# A minibinder on the edge strand of an AB5 toxin binding subunit

The starting design is a 66-residue minibinder modelled against the binding subunit of a subtilase family AB5 toxin from Escherichia.

Target sequence: MKVWSALFLFMLVFTSPAKAEWTGDKTEGMYSEVMINKIHTGQFNSSPYFCLEAEQSEDKTIKACLLRNDSKWHPSFDTLYLQTMYFYTTGERIRLYYEPNVWSNEDFKKSLTSNALVGYSTCKEEACFGPRREKDK

Starting design: QFRVRVTFSGDEEEFAEVLELLEKVSNGDPEAVFSSEEEAVALFQLYLSILQQHDNGEYGVDLERD

Co-folded model of the target and the binder:
């Protein structure tokens, strides 16, 4: 239980668990069966970014953005952009995963959103592939 | 209908070439409307290809379906 325990402590406390959260943070949410209707791309503080607006129904929309630099989703930026363009083009309904309260700059939040785009799942006949989130709409 | 809109903000002297190119591509109108999604996506990508080569400015390009 000693050194032991150094190893054990390491496993319980330090690196692996934070890195290995395979389904995302507890704060993540999702919207199922949304259609992407709008895409905005730009540059903010020398960081390229894009945003989308997706509609679940006339009264239910979600906005999400992804900044390339200084983001833990940086490795996925190009892939998520391509998927966003693809789903916009097909007009198909998909599941969108997001993390709220990520973008903290006040002007960015006010004009766009604080939601980060995290990922997508495809859907067929109202069944979407992928994990569910506790916060869904 | 599909709309493409471009905005650019930066020092006019530093970004004179970008502004001139944007003016040429937009033909003076920063908003274009298409019935063809393919034409709208093409213009959207063209604006991005111009703007992404100039890291120092602030810009945006919108692509919307009505």
């Amino acid at each position: 239980m000693k050194v032991w325990s150094a190893l054990f402590l390491f496993m319980l406390v330090f690196t692996s668990p934070a890195k290995a959260e395979w389904t995302g943070d507890k704060t993540e949410g999702m919207y199922s069966e949304v259609m992407i209707n709008k895409i905005h791309t730009g540059q903010f503080n020398s960081s390229p970014y894009f945003c989308l607006e997706a509609e679940q129904s006339e009264d239910k929309t979600i906005k999400a953005c992804l900044l390339r630099n200084d983001s833990k989703w940086h490795p996925s930026f190009d892939t998520l952009y391509l998927q966003t363009m693809y789903f916009y083009t097909t007009g198909e309904r998909i599941r969108l995963y997001y993390e709220p309260n990520v973008w903290s700059n006040e002007d960015f939040k006010k004009s766009l959103t604080s939601n980060a785009l995290v990922g997508y799942s495809t859907c067929k006949e109202e069944a979407c592939f992928g994990p569910r989130r506790e916060k869904d709409k | 209908q599909f709309r493409v809109r471009v905005t650019f903000s930066g020092d006019e002297e530093e970004f004179a070439e970008v502004l001139e190119l944007l003016e040429k591509v937009s033909n003076g109108d920063p908003e274009a409307v298409f019935s063809s999604e393919e034409e709208a996506v093409a213009l959207f990508q063209l604006y991005l290809s111009i703007l992404q080569q100039h890291d120092n400015g602030e810009y945006g390009v919108d692509l919307e379906r009505d």

The binder's third strand pairs with a target strand: Tyr59, Val61, Leu63 and Arg65 form backbone hydrogen bonds with target Gln43, Thr41, Ile39 and Asn37, respectively. Its second helix lies alongside, resting Phe44 and Leu48 on target Thr41 and reaching a target helix at Met85 and Thr89. A binder loop meets target Gln43.

All structures and effects on binding described here come from computation, not experiment. Each trial makes replacements in the parent sequence, the best design up to that point.

## The second helix and the end of the strand

V41L/L48A/R65V likely disfavors complex formation strongly, and the starting design is kept. The variant has no reliable modelled pose. Originally, binder Val41 grazes target Met85, Leu48 covers Thr41, and Arg65 lies against Asn37 and Tyr88. Shortening the latter pair of binder side chains plausibly strips away packing, although the replacements cannot be judged separately.

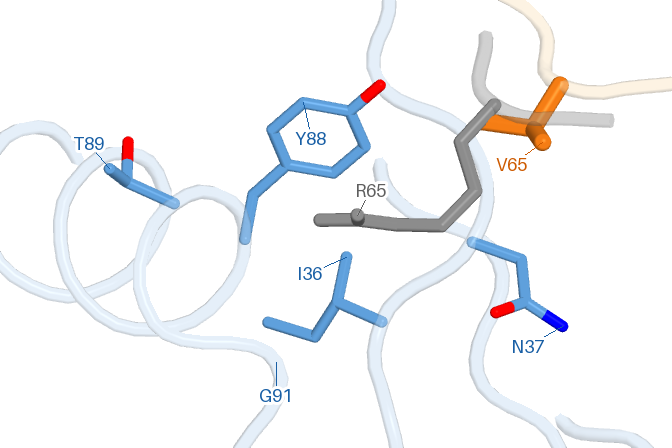
R65V near target Asn37 and Tyr88, with the old side chain in gray, the new in orange and target residues in blue. Here and below, any dashes link polar atoms that lie close in one sampled model; the text follows the consensus of the predictions, so the two can differ.

With F44Y, the binder is predicted to bind much more strongly, and this variant becomes the parent sequence. The ring still packs against target Thr41 and Met85, while its new hydroxyl hydrogen-bonds to Thr41 and Tyr81. The site appears to suit an aromatic ring with a polar tip, enough to outweigh small losses elsewhere, including binder Glu37's packing on target Thr89.

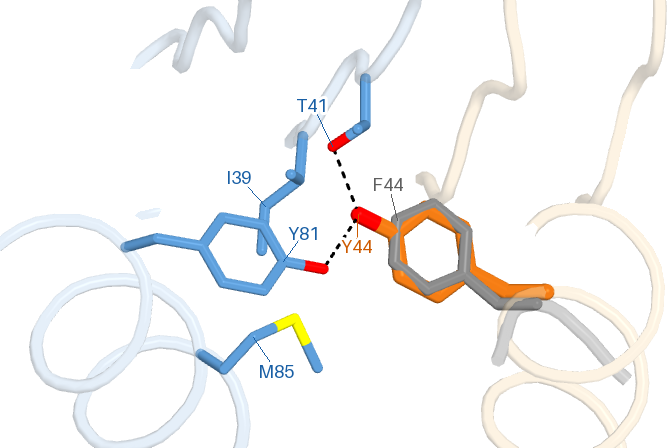
F44Y among target Thr41, Tyr81 and Met85.

## The paired strand

E58D/D62T, compared with the parent sequence, is predicted to enhance affinity, and both replacements are carried forward. Binder Glu58 only brushes target Gln43 and Asn45, whereas the shorter Asp58 packs on target Phe44 and hydrogen-bonds to the Asn45 backbone. Thr62 preserves the hydrogen bond to target His40, and its branched side chain suits a strand. Binder Glu64 also gains a salt bridge with target Lys38, and packing on target Met85 passes from Tyr44 to Val41. Either replacement could be responsible.

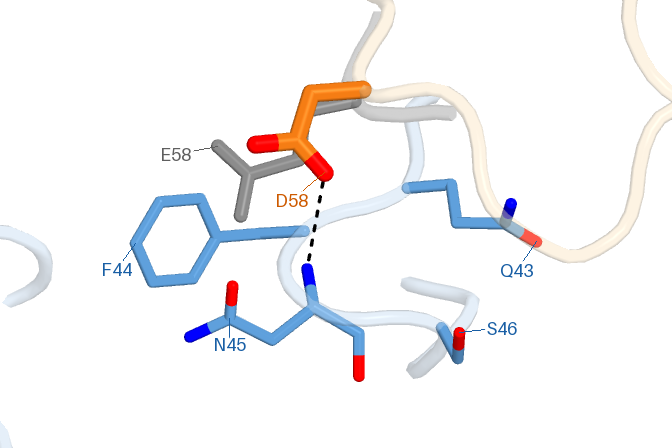
E58D beside target Phe44 and Asn45.

The V61E variant looks like a far worse binder in the model, which finds no dependable pose for it. Binder Val61 pairs with the backbone of target Thr41 in the middle of the strand. Glutamate is less inclined to form a strand and probably brings charge into a sheltered position.

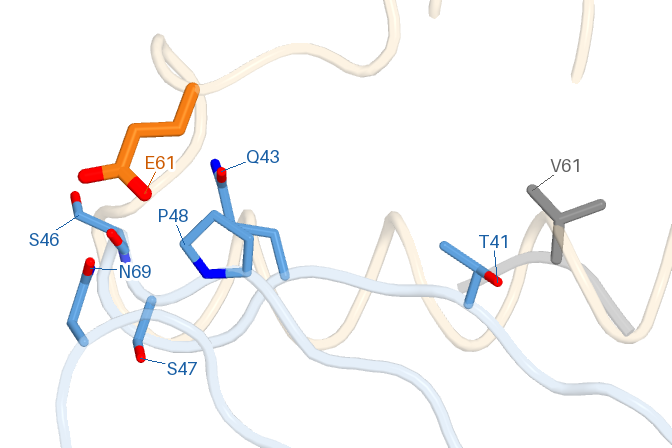
V61E near target Thr41 and Gln43, with the variant laid onto the earlier design's pose.

## The helices and the margins of the site

In the computational screen, E23R/D66Q is predicted to weaken binding. Neither binder position, in the first helix or at the chain's end, touches the target consistently before or after. Binder Arg65 gains a hydrogen bond to the backbone of target Ile36, while His54 and Asp55 lose their backbone bonds to Gln43. The contacts do not explain how these replacements act at such a distance.

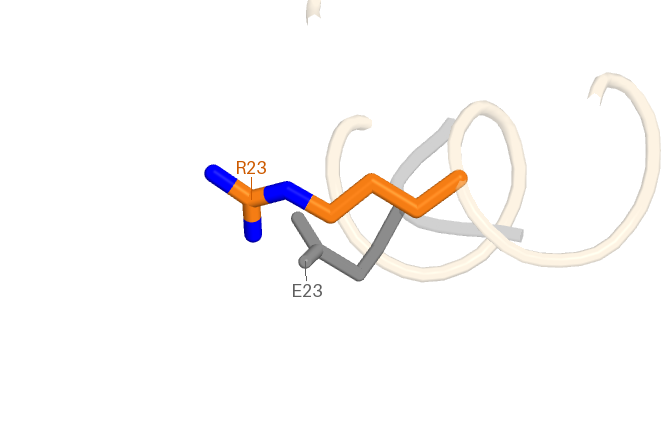
E23R, with no target residue close enough to draw.

E37S/D55H seems, by computation, to diminish affinity sharply. Binder position 37 remains marginal, near target Thr89. In the loop, Asp55 makes backbone hydrogen bonds to target Gln43 and Ser46, but His55 has no lasting contact. Binder His54 also releases Gln43, and the Glu64 salt bridge disappears. A displaced loop may be the cost, despite added packing on target Met85 and Tyr88.

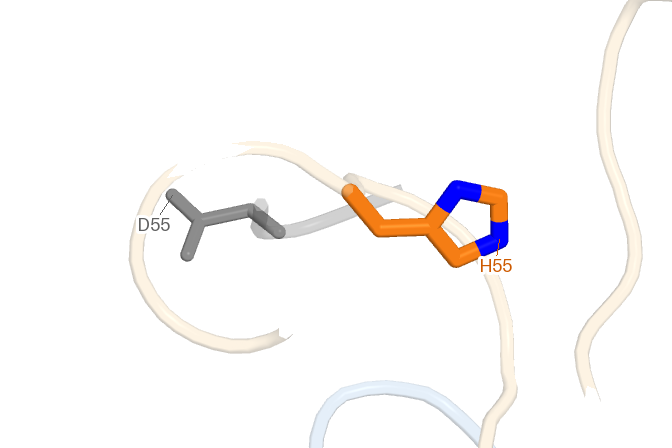
D55H, with the old binder laid onto the new pose and no target residue near enough to show.

Y47F likely leaves complex formation about unaffected, and the parent sequence stays. Neither ring at this position in the binder's second helix makes a steady target contact, so the hydroxyl presumably has no interface role to lose.

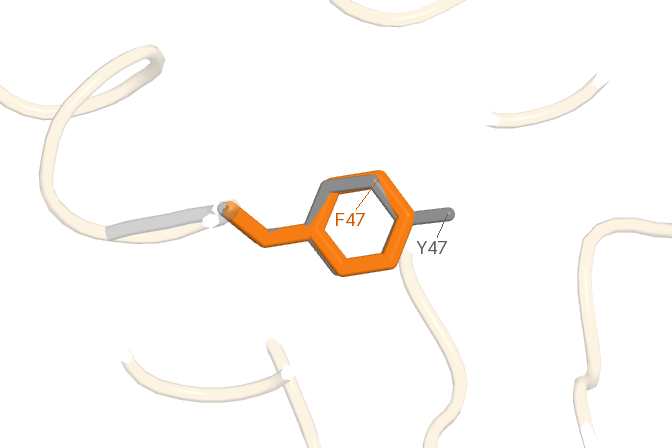
Y47F, with no target residue within drawing range.

With F2L/L48W/E64M, the binder is expected to bind far more weakly. Leu2 loses Phe2's faint touch on target Tyr88. Trp48 retains packing on target Thr41 and reaches Tyr81, while Met64 lies against Lys38 but cannot form the salt bridge. Binder Val41 and Arg65 lose packing on target Met85 and Asn37, though new hydrogen bonds appear elsewhere. Crowding by tryptophan and the missing charge are both plausible causes.

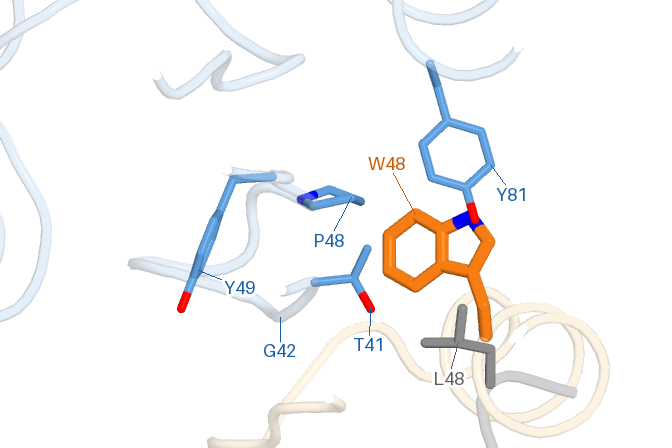
L48W next to target Thr41 and Tyr81.

E37R/R65Y, compared with the parent sequence, is predicted to reduce affinity greatly. Binder Arg37 reaches further than glutamate, packing on target Thr89 and hydrogen-bonding to the Tyr88 backbone. Tyr65 keeps the strand pairing with target Asn37, but loses arginine's packing on Asn37 and Tyr88 and its bond to the Tyr88 backbone. A rigid ring may be a poor substitute for that long, flexible donor.

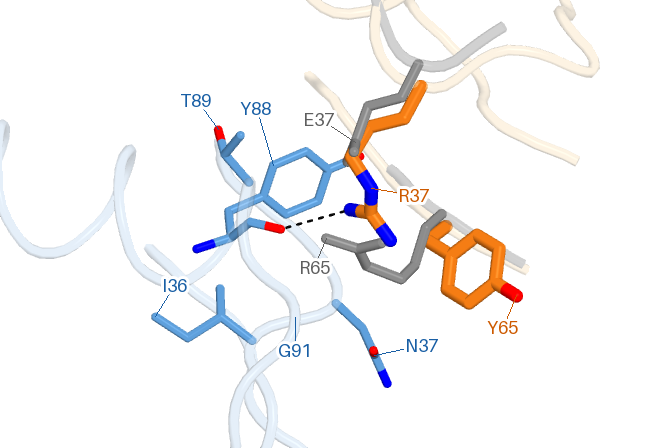
R65Y and E37R near target Asn37, Tyr88 and Thr89.

## The loop and the adjoining strand

The D55P/N56S/G57A variant looks like a better binder in the model and becomes the parent sequence. The loop's contacts are unchanged: Pro55 makes backbone hydrogen bonds to target Gln43 and Ser46, Ser56 skims the same residues, and Ala57 bonds through its backbone to Gln43. Proline and the loss of glycine restrict backbone motion, so the loop may be better prearranged for binding, although no replacement is tested alone.

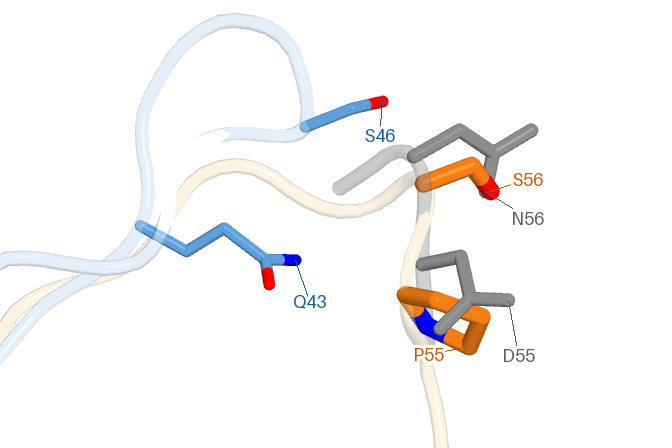
D55P and N56S beside target Gln43 and Ser46.

In the screen, H54R/Y59R is predicted to weaken binding severely. Binder Arg54 loses histidine's backbone bond to target Gln43. Arg59 keeps its pairing and packing with Gln43 and adds a hydrogen bond, but no longer covers target Gly42. Binder Pro55 and Ala57 also let go of Gln43, suggesting that the whole loop is disturbed.

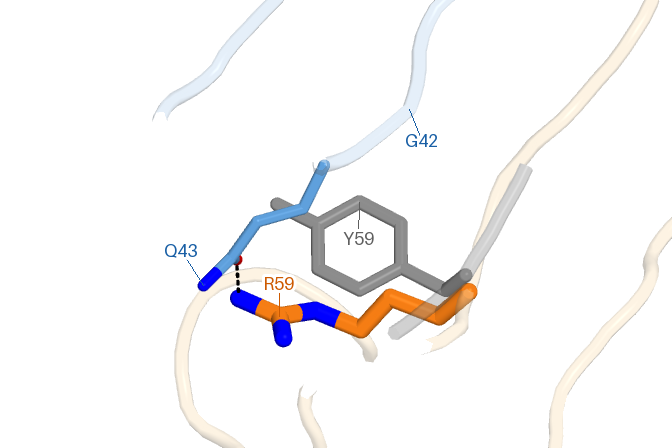
Y59R at target Gly42 and Gln43.

V61N/T62L seems to diminish the computed affinity greatly. Binder Asn61 still pairs with target Thr41, but Leu62 gives up threonine's hydrogen bond to His40 and its packing on Lys38. That loss may matter, as may asparagine's polarity and low strand preference, which would fit the result with glutamate at position 61.

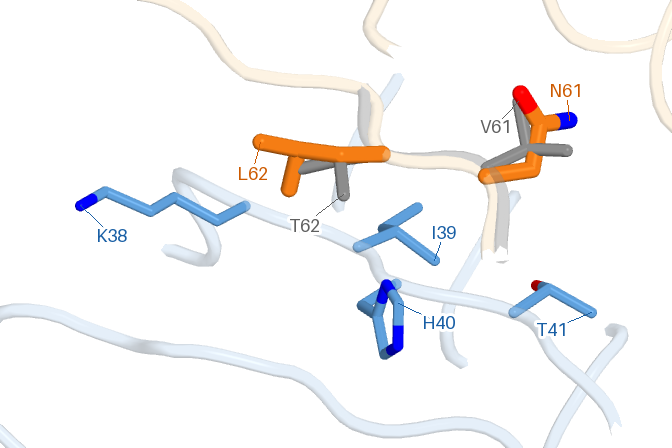
V61N and T62L along target Lys38, Ile39, His40 and Thr41.

## Across the helix, strand and loop

Y44I/L48K/R65Y likely disfavors complex formation heavily, and no convincing pose emerges. Isoleucine cannot make binder Tyr44's hydrogen bonds to target Thr41 and Tyr81. Lysine puts a charge where Leu48 packs on Thr41, and tyrosine again displaces Arg65 from beside target Asn37 and Tyr88. Any of these could contribute.

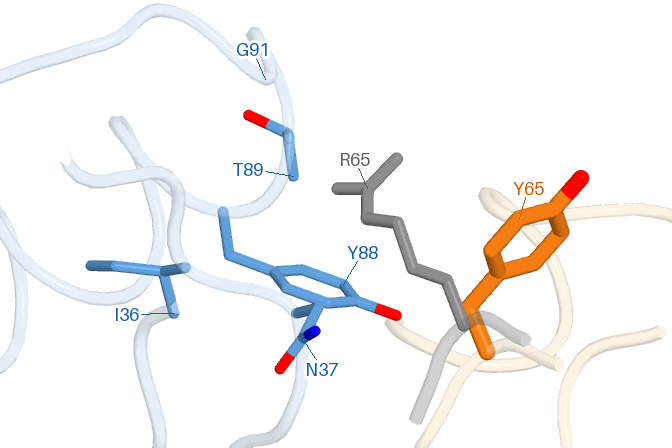
R65Y near target Asn37 and Tyr88.

With F2K/P55Q, the binder is predicted to bind about as strongly as the parent sequence, which is retained. Lys2 loses the slight contact with target Tyr88, and Gln55 keeps the backbone bond to Gln43 but not to Ser46. Binder Glu37 gains a hydrogen bond to Tyr88, while Thr62 slips off target Lys38. Neither Phe2 nor Pro55 appears indispensable.

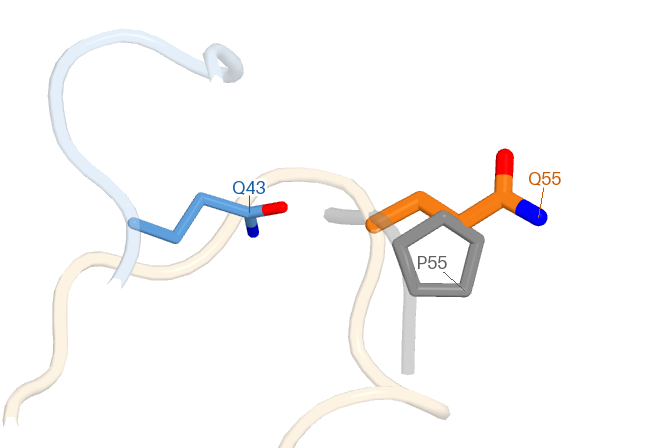
P55Q beside target Gln43.

P55D/D58R, compared with the parent sequence, is predicted to reduce affinity. Binder Asp55 holds target Gln43 but releases Ser46. Arg58 still packs on target Phe44, yet loses the hydrogen bond to the Asn45 backbone. Because the preceding trial tolerates losing the Ser46 bond, position 58 is the likelier cause, though it is not isolated.

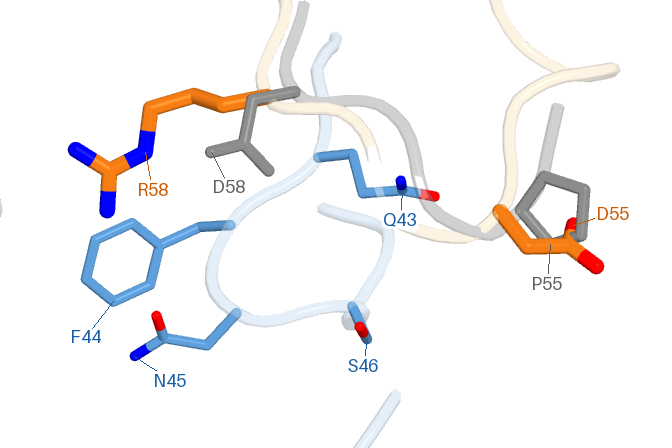
D58R and P55D near target Gln43, Phe44, Asn45 and Ser46.

The Y59F variant looks like a much worse binder in the model. Binder Phe59 keeps its backbone pairing with target Gln43 but no longer packs on Gly42 or Gln43. Binder Leu51 moves against these residues and Thr41, and Thr62 loses its packing on target Lys38. The hydroxyl may help seat the ring, although it shows no hydrogen bond to the target.

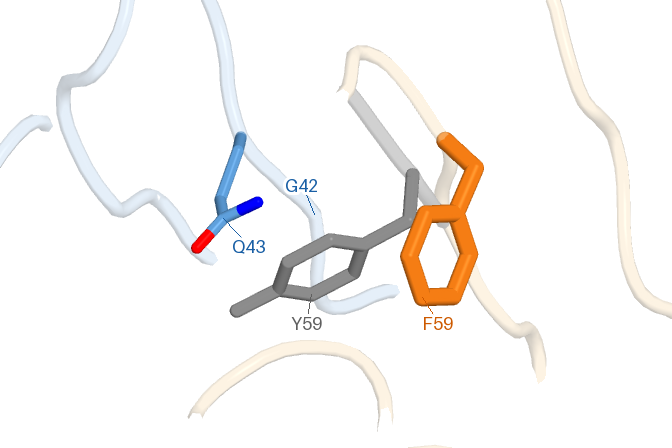
Y59F at target Gly42 and Gln43.

In the screen, E37K/T62W is predicted to weaken binding, so the parent sequence stands. Binder Lys37 packs on target Tyr88 and Thr89 and bonds to the Thr89 backbone, while Arg65 loses its packing on Tyr88. Trp62 rests on target His40 without threonine's hydrogen bond or Lys38 contact. As with leucine, added bulk appears not to replace a small polar group.

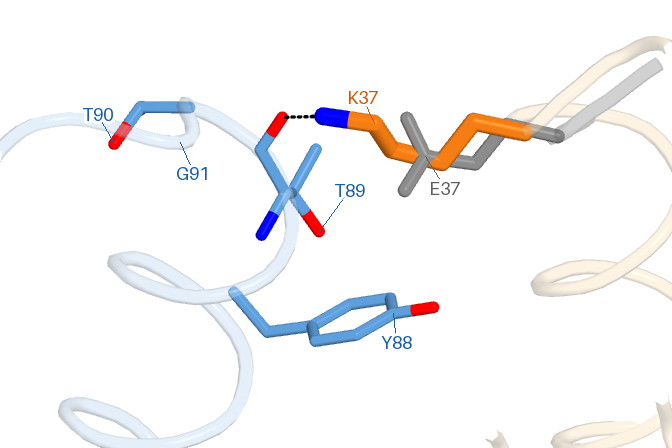
E37K near target Tyr88 and Thr89.

## What the target asks of a binder

The best design carries F44Y/D55P/N56S/G57A/E58D/D62T. It has a confidently modelled interface and is predicted to bind far better than the starting design.

Final design: QFRVRVTFSGDEEEFAEVLELLEKVSNGDPEAVFSSEEEAVALYQLYLSILQQHPSADYGVTLERD

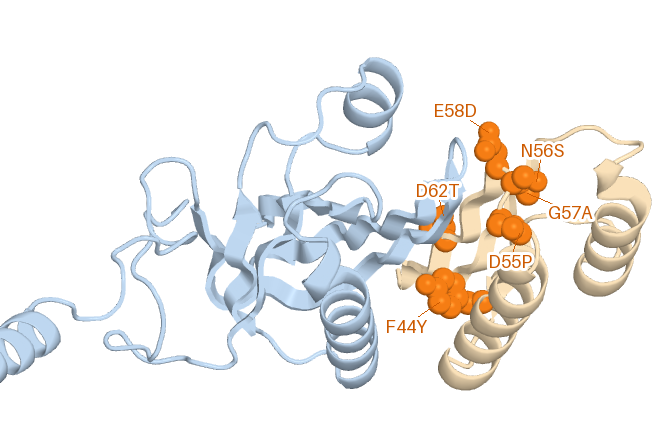
The final complex, with the target in pale blue, the binder in pale orange and side chains that differ from the start as orange spheres.

The predictions favor a binder strand paired along target Asn37 to Gln43, with a helix packed beside it. Single replacements give the clearest guidance: binder position 44 prefers tyrosine, bonding to target Thr41 and Tyr81; position 59 prefers tyrosine, lying over Gly42 and Gln43; and position 61 prefers valine to glutamate.

Combined replacements suggest, less firmly, a short acid at binder position 58 for the target Asn45 backbone, a small polar residue at 62 for His40, glutamate at 64 for Lys38, and arginine at 65 against Asn37 and Tyr88. They also favor a medium-sized hydrophobic side chain at 48 and a restrained loop that presents its backbone to target Gln43. Binder Leu63, never varied, packs on target Tyr88.

The changes to avoid are polar side chains at binder position 61, bulky hydrophobic ones at 62, removal of the hydroxyl at 59, and replacements that pull the loop away from target Gln43. Extra contacts from binder position 37 do not make up for the losses that accompany them in these models.